A single tryptophan sits on a helix in the middle of this binding site, with leucines and methionines around it and an arginine one turn away. The target is a glycosyltransferase family 4 protein from Bacteroides, and the sequence here may cover just one domain. Facing it is a 64-residue minibinder with three helices.

Target sequence: MNIVIIANGYPTYREPQYGCFEKDQAIALQKEGHKVSILYVDGRFRKYYRRIGITHLQENNIDIYGLYLFPTVFSLKMSCKLHYWLRTRMLDSVFSYMLKKQEKPDIIYAHFLYNISYAVYLKEKYNIPLVGMEHWSILNQSELSSDIIYRGQIAYQGANKIIAVSNSLKEQICRHFKKDSIVIHNMINEEFFQSSIRKYTHRGKLKYISIGSLIHRKGYDILIKALSEVARYSLDWELRIVGGGPEEKNLQNLIKQLGLESNIKMIGQKNKQEIKSLLYDSDVFIFSSRAENFSVAVLEALSAGLPVVATTCGGIRECIHERNGILVPVEDISELAKSISDISKNIELYDKQSIADECKKFFSPSVITKEITDVFRDVVNEC

Starting binder: MSKKQKELQEASEVHALAYQFGNPEEIIRDFEKYIKDYSEKEKKEARRLFKENAEALAEEFRKQ

The predicted pose of the binder on its target:
């Protein structure tokens, strides 16, 4: 199948995480034998120079077409409708450029509300079916801005089908827009799986790990405070926090204030291979986020056979159960501390191989891409 | 500047930006549709601003 993916952007060395979800799905679909292209229009402000214009590159047998839209030539405010019009025509300019170089796609697969809304223009102009993939955490807010409402009405009325990354997000889409959607969870990169996973052995300190951006939403302050409570009963553990972000200094100060410098290490940003090695060297994954749709980091931990202590935000309860972890209320320091202690005391009751095998069964690239392409086939056959 | 004059400026600038990358005939058609209910004086001014903005943007992008 010839698939065009409409994305927010494509990863660069300056922003290796921006567009990485869309890229990972593109690679997985290409490995299943599909022709895959990525299109983006990037209208985000950056503090560094970016050349304005259409670019084309090829990577992993995927064609990537992008346009950086530089707004500093214009400093005017735009109405929501005029901005929508601009974005659709800029997307169309990239799409037209692509059509000069390759065949018309069978399907448009657009990610995030805004891109889905822009892609409705392409669906109507070129008579190509559109599937939207929604995974934007803003939809968890009780009230949405008028701009999001305007574009969401276009997106969810115009797309042939909408995929939501969790049942929690499906409910939010229905609440805000009265539209049904199909739940297909996030996939994990296949490189995280191994054919054999070590069993627990009684060894030194327990190794805790958490992965994510160092931002308030990720709740590392809650985690550190919970570990201060755990430290009253045991210091036979260490925590590694993987990631970078603006909260780094505040979190380091909190660690020092609580006297946990020898137990808690913030080890910076890591690439996928480094993350895999760290996960396989760890015993428990801890997820303290205040809000999330469906964490890829939790799936990465499960793929390595790690039991998980996680806050009950978004779709996390859809992959955590009594055989692979413990769920705790958001912002509850005492229950988080208790759950970390409980999982640690009972660590040998968690079957690492079973946890990893279940993760592979439900969230592997081949499983998730088959679910996605089944939706594509249904939509294409109806057209 | 009046509310209407700000609208003329915004319409002209946004369509001139799209003109740099989009299909010229399609963008001009969309521009004319956007201003269709303006007075003839307002249409003339919007078209003048569109041309000026399109030329300024073309020059700016050539320099990069």
């Amino acid at each position: 199948m010839n698939i065009v993916i409409i994305a927010n952007g494509y990863p660069t060395y300056r922003e290796p995480q921006y567009g990485c979800f869309e890229k990972d799905q593109a690679i997985a679909l290409q490995k299943e034998g599909h022709k895959v292209s990525i299109l983006y229009v990037d209208g985000r402000f950056r503090k560094y120079y970016r050349r304005i214009g259409i670019t084309h590159l090829q990577e992993n047998n995927i064609d990537i077409y992008g346009l950086y839209l530089f707004p500093t030539v214009f400093s005017l405010k735009m109405s929501c409708k005029l901005h929508y019009w601009l974005r659709t025509r800029m997307l169309d300019s990239v799409f037209s450029y692509m059509l000069k170089k390759q065949e018309k796609p069978d399907i448009i697969y657009a990610h995030f509300l805004y891109n889905i809304s822009y892609a409705v223009y392409l669906k109507e102009k070129y008579n190509i079916p559109l599937v939207g993939m929604e995974h934007w955490s803003i939809l968890n807010q009780s009230e949405l801005s008028s701009d999001i409402i305007y574009r969401g009405q276009i997106a969810y009325q115009g797309a042939n089908k909408i995929i939501a990354v969790s049942n929690s997000l499906k409910e939010q889409i229905c609440r805000h827009f009265k539209k049904d959607s199909i739940v297909i969870h996030n996939m994990i990169n296949e490189e995280f799986f191994q054919s054999s996973i070590r069993k627990y052995t009684h060894r030194g300190k327990l190794k805790y790990i958490s992965i994510g951006s160092l931002i308030h939403r990720k709740g590392y302050d809650i985690l550190i405070k919970a570990l201060s409570e755990v430290a009253r009963y045991s210091l036979d553990w260490e925590l590694r926090i993987v990631g970078g972000g603006p909260e780094e200094k505040n979190l380091q100060n909190l660690i020092k204030q609580l006297g946990l410098e020898s137990n808690i290490k913030m080890i910076g940003q890591k690439n996928k291979q480094e993350i895999k090695s760290l996960l396989y060297d760890s015993d428990v994954f801890i997820f303290s986020s205040r809000a999330e749709n469906f964490s890829v980091a939790v799936l990465e931990a499960l793929s390595a056979g790690l039991p998980v202590v996680a806050t009950t935000c978004g779709g996390i309860r859809e992959c955590i159960h009594e055989r692979n972890g413990i769920l705790v209320p958001v912002e509850d320091i005492s229950e988080l501390a208790k759950s970390i202690s409980d999982i640690s005391k009972n660590i040998e009751l968690y079957d690492k191989q079973s946890i990893a095998d279940e993760c592979k069964k439900f969230f592997s690239p081949s499983v998730i891409t088959k679910e996605i392409t089944d939706v594509f086939r249904d939509v294409v056959n109806e057209c | 500047m009046s509310k209407k004059q700000k609208e003329l400026q915004e319409a002209s600038e946004v369509h001139a930006l799209a003109y740099q990358f989009g299909n010229p005939e399609e963008i001009i058609r969309d521009f004319e549709k956007y201003i269709k209910d303006y007075s003839e004086k307002e249409k003339k001014e919007a078209r003048r601003l569109f041309k000026e903005n399109a030329e300024a943007l073309a020059e700016e992008f050539r320099k990069q």

The tryptophan is the target's W85. At the outset, the binder meets it with V14, H15 and A18 from helix 1 and with I27 and D30 from helix 2, while the binder's tail reaches the target loop carrying R51 and I52. Every structure and outcome here is a computed prediction, with nothing measured at the bench. Each variant is built on the current lead, the best design so far, and ranked against it.

The binder's F21, on helix 1, nestles among the target's I52, G53, L67, L69 and M90. Does the F21D variant retain less predicted affinity than the starting design?

Result: Yes, far less. The model cannot place this variant with confidence, so there are no new contacts to read. Aspartate probably fails twice over, removing a large ring and bringing a charge to a greasy patch.

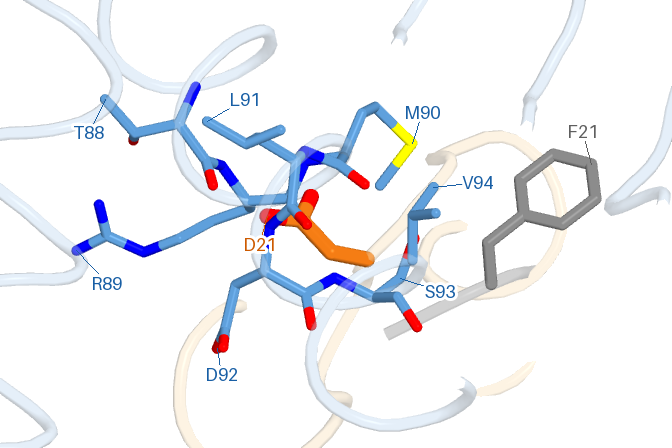
F21D is laid onto the earlier design's pose, with the old side chain in gray, the new one in orange and target residues, including R89, M90 and S93, in blue. Here and below, any dashes link polar atoms that lie close in one sampled model; some don't hold up in repeat predictions, and the text doesn't count them.

Two turns back, the binder's V14 fits against the target's M78, L82, W85 and L86. Does V14F strengthen the binder's predicted hold?

Result: No, modelled binding gets much weaker, and no reliable arrangement emerges. Phenylalanine is hydrophobic too, so size is the likely problem: a spot already enclosed around valine may have no room for a ring.

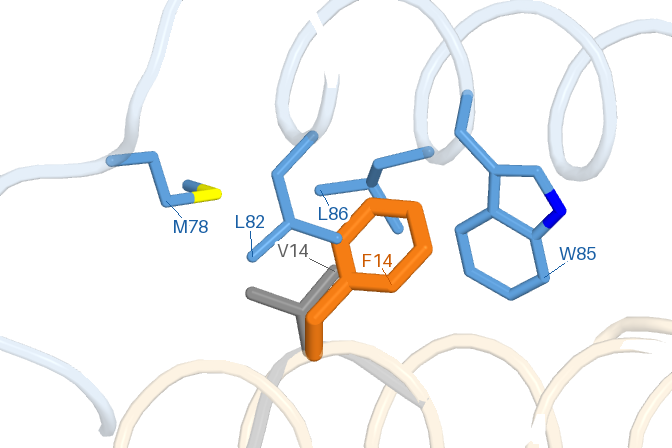
V14F is overlaid on the earlier pose beside the target's M78, L82, W85 and L86.

The binder ends in Q64, which rests against the target's R51 and I52 and hydrogen bonds to the I52 backbone. After the Q64E substitution, does predicted binding go down?

Result: Yes, sharply, and the binder's position becomes uncertain. An acid near an arginine might look attractive, but glutamine's amide can donate a hydrogen bond and charged glutamate cannot. Losing that link to the target's backbone is a plausible cause.

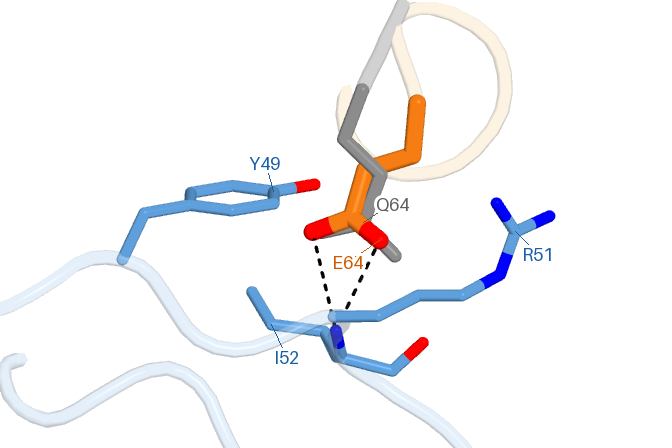
Q64E is shown with the target's Y49, R51 and I52.

On helix 1, the binder's A18 sets its lone methyl group against the target's W85. In the model, does A18I tighten or loosen the complex?

Result: It loosens the modelled complex a great deal, leaving no trustworthy pose. Alanine probably lets the helix lie close to the tryptophan, whereas branched isoleucine would wedge the two apart.

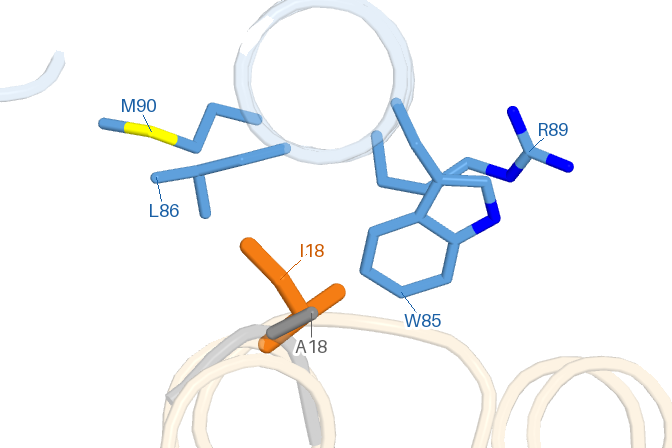
A18I appears alongside the target's W85, L86, R89 and M90.

Nearer the start of that helix, the binder's E10 only grazes the target's K77 and L82. Does E10M leave less predicted affinity than the starting design, which is still the current lead?

Result: No, it is predicted to have more, and it becomes the current lead. M10 lies against the target's K77 and M78, and the binder's L17 picks up a contact with the target's F70. A flexible, nonpolar chain seems to suit this loop, where it can lean on both a methionine and the hydrocarbon stem of a lysine.

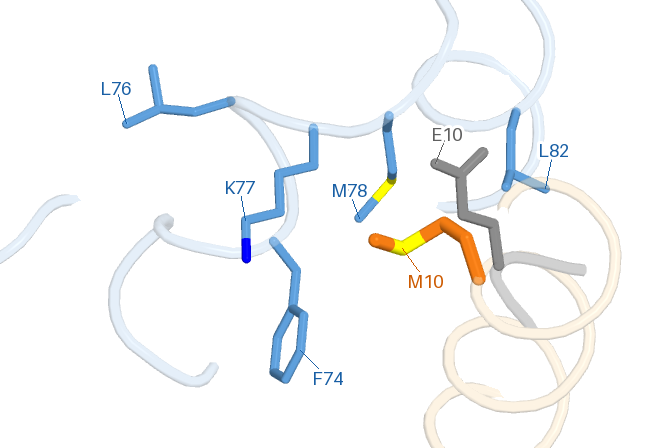
E10M is shown with the target's F74, L76, K77, M78 and L82.

With M10 in place, the binder's E60 on helix 3 just brushes the target's F70. Is E60I expected to strengthen the hold?

Result: No, computed binding is far weaker, with no dependable placement. That faint contact does not explain so large a loss. Perhaps the position faces mostly water, where glutamate is more comfortable than isoleucine.

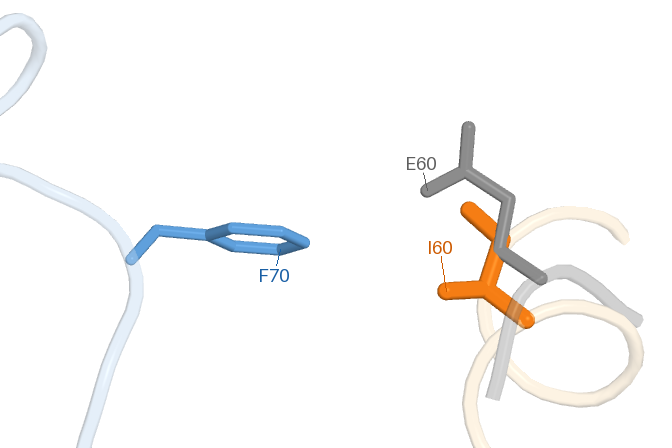
E60I is superimposed on the earlier pose near the target's F70.

Back on helix 1, the binder's M10 touches the target's K77 and M78, while its V14 meets M78, L82, W85 and L86. With M10L and V14S together, does predicted binding drop?

Result: Yes, steeply, and the model settles on no convincing complex. Serine is the natural suspect, since it puts a small polar group into a hydrophobic cluster. Neither substitution is tested alone, though, so leucine may share the blame.

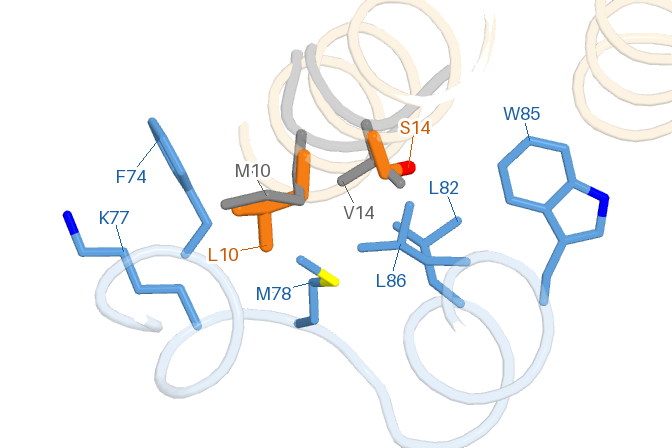
M10L and V14S are laid onto the earlier pose, with target residues including K77, M78, L82 and W85.

In the current lead, the binder's E13 on helix 1 makes only glancing contact with the target's F74. Does E13F tighten or loosen the modelled complex?

Result: It tightens the modelled complex greatly, and F13 joins M10 in the current lead. The new ring rests on the target's L76. The binder's F21 also gains contact with the target's L69, although M10 lets go of the target's K77. Most likely, an aromatic ring covers this hydrophobic loop much better than a carboxylate can.

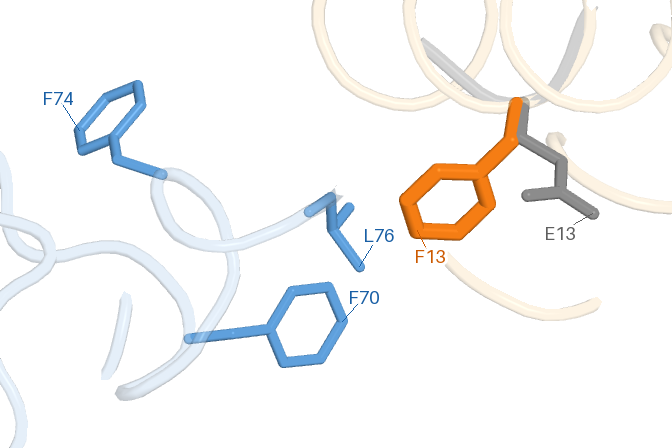
E13F is shown beside the target's F70, F74 and L76.

The binder's G22, in the loop after helix 1, hardly reaches the target's S93, while its F61 on helix 3 leans on the target's I52 and F70. Does a variant with G22N and F61I retain less predicted affinity?

Result: No, predicted affinity rises, and both substitutions are carried forward. N22 lies against the target's R89 and hydrogen bonds to its backbone, while I61 only skims the target's I52. The binder's F21 and I27 lose their contacts with the target's M90 and R89, respectively. The new hydrogen bond is a tempting explanation, but this pair cannot show which substitution matters.

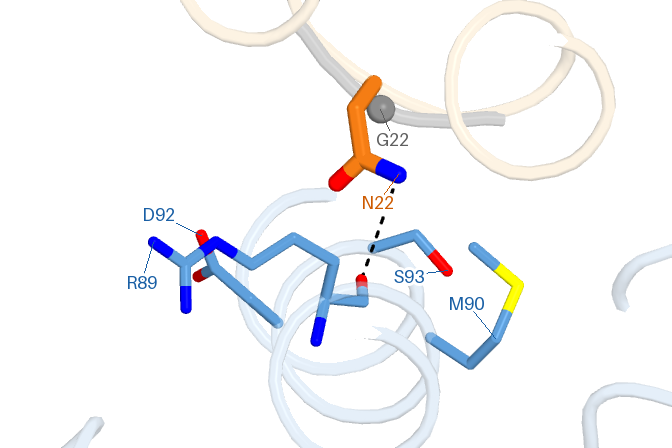
G22N is shown with the target's R89, M90, D92 and S93.

N22A swaps that same binder asparagine, with its link to the backbone of the target's R89, for alanine. Does it strengthen the predicted hold?

Result: No, computed binding stays roughly where it was, and the current lead keeps N22. A22 makes only light contact with the target's R89, M90 and S93. The binder's F21 trades the target's G53 for I52 and M90, and its I27 regains R89. The hydrogen bond therefore looks dispensable, perhaps because this repacking compensates. The previous gain could reflect F61I, the replacement of a floppy glycine, or both.

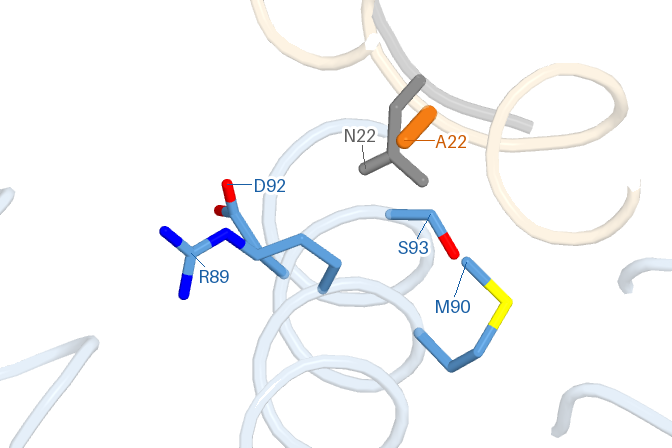
N22A appears next to the target's R89, M90, D92 and S93.

Along helix 1, the binder's M10 now contacts the target's L76 and M78, and its F21 contacts G53, L67 and L69. After M10E and F21L, does modelled binding go down?

Result: Yes, a long way, and the binder can no longer be reliably positioned. M10E restores a glutamate that ranked below methionine earlier, and leucine may fill the phenylalanine's space poorly. Their shares of the loss cannot be separated.

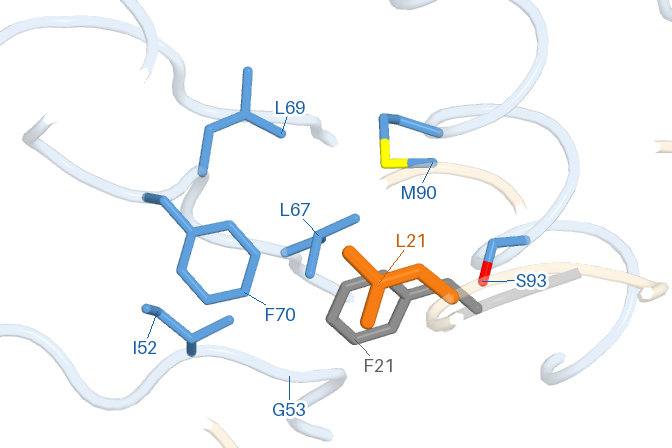
F21L is shown among target residues including I52, G53, L67, L69 and M90.

The binder's H15, also on helix 1, lies against the target's W85. In the model, does H15L tighten or loosen the complex?

Result: The predicted complex is much looser, and its geometry is unresolved. Greater hydrophobicity is evidently not enough here. Histidine's flat ring may meet the tryptophan in a way that branched leucine cannot copy.

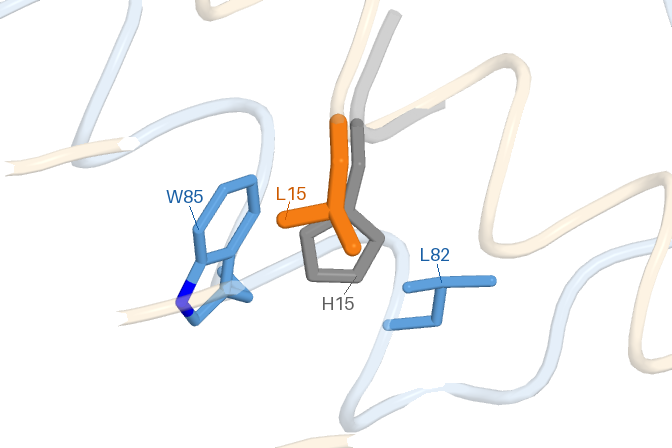
H15L is shown with the target's L82 and W85.

The binder's I27 on helix 2 touches the target's W85, and its Q64 holds the target's R51 and I52 through packing and hydrogen bonds. Does a variant with I27M and Q64M retain less predicted affinity than the current lead?

Result: Yes, far less. M27 reaches the target's W85 and R89, and M64 meets I52 and F70, but the tail's hydrogen bonds and its R51 contact are gone. Elsewhere, the binder's L17 gains the target's L86, its F21 trades G53 for M90, and its N22 stops resting on R89. Loss of the tail's polar anchor would fit the Q64E result, although I27M may contribute.

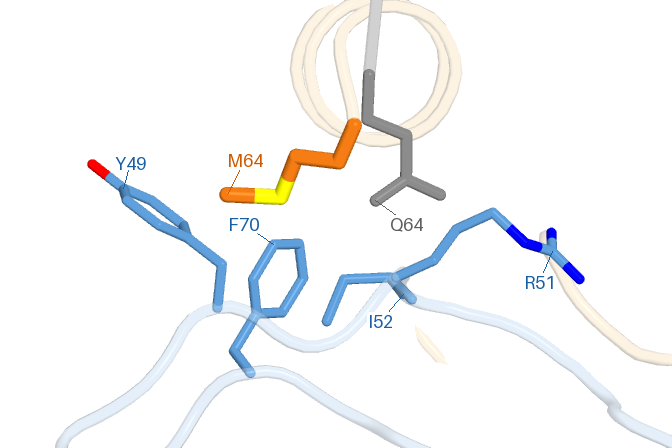
Q64M appears with the target's Y49, R51, I52 and F70.

H15F puts phenylalanine in place of the binder histidine beside the target's W85. Does it strengthen the predicted hold?

Result: No, modelled binding stays about level, so H15 remains. F15 touches the target's L82 as well as W85, and the binder's L17 and F21 gain the target's L86 and M90, respectively, to no clear benefit. Since histidine and phenylalanine both serve where leucine does poorly, a flat ring is probably what counts.

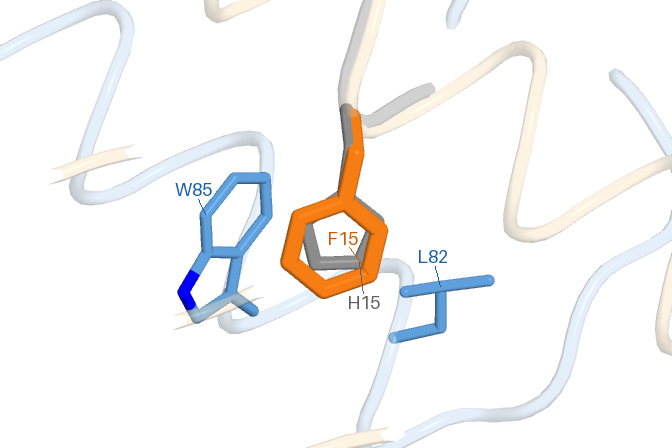
H15F is shown with the target's L82 and W85.

The best design overall carries E10M, E13F, G22N and F61I. It ranks far above the start, and its interface is confidently predicted.

Final binder: MSKKQKELQMASFVHALAYQFNNPEEIIRDFEKYIKDYSEKEKKEARRLFKENAEALAEEIRKQ

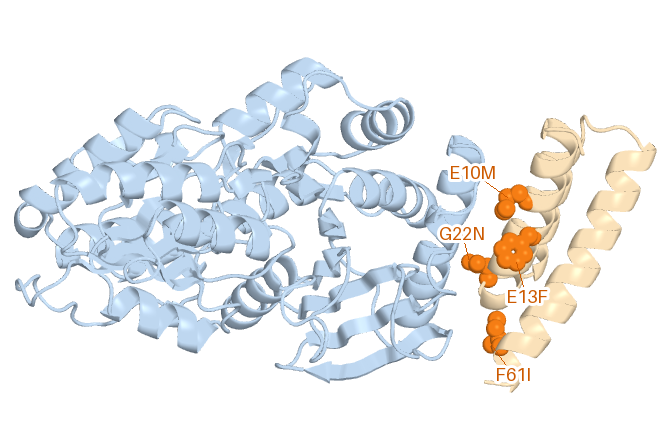
The whole final complex shows the target in pale blue and the binder in pale orange, with side chains that differ from the start as orange spheres.

For this target, the predictions favor a closely fitted, largely hydrophobic face on helix 1. Binder positions 10 and 13 do better with methionine and phenylalanine than with glutamate, covering the target's L76 and M78. Around the target's W85, they favor compact valine at binder position 14, a flat ring at 15 and small alanine at 18. Phenylalanine at 21 covers the target's L67 and L69, and glutamine at 64 ties the tail to the backbone of the target's I52.

Binder position 22 accepts asparagine or alanine, and the value of isoleucine at 61 is not isolated. The binder's D30 keeps a hydrogen bond to the target's W85 and a salt bridge to R89, though no variant tests it. The predictions argue against extra bulk at binder positions 14 and 18, an acid at 21 or 64, leucine at 15 and isoleucine at 60.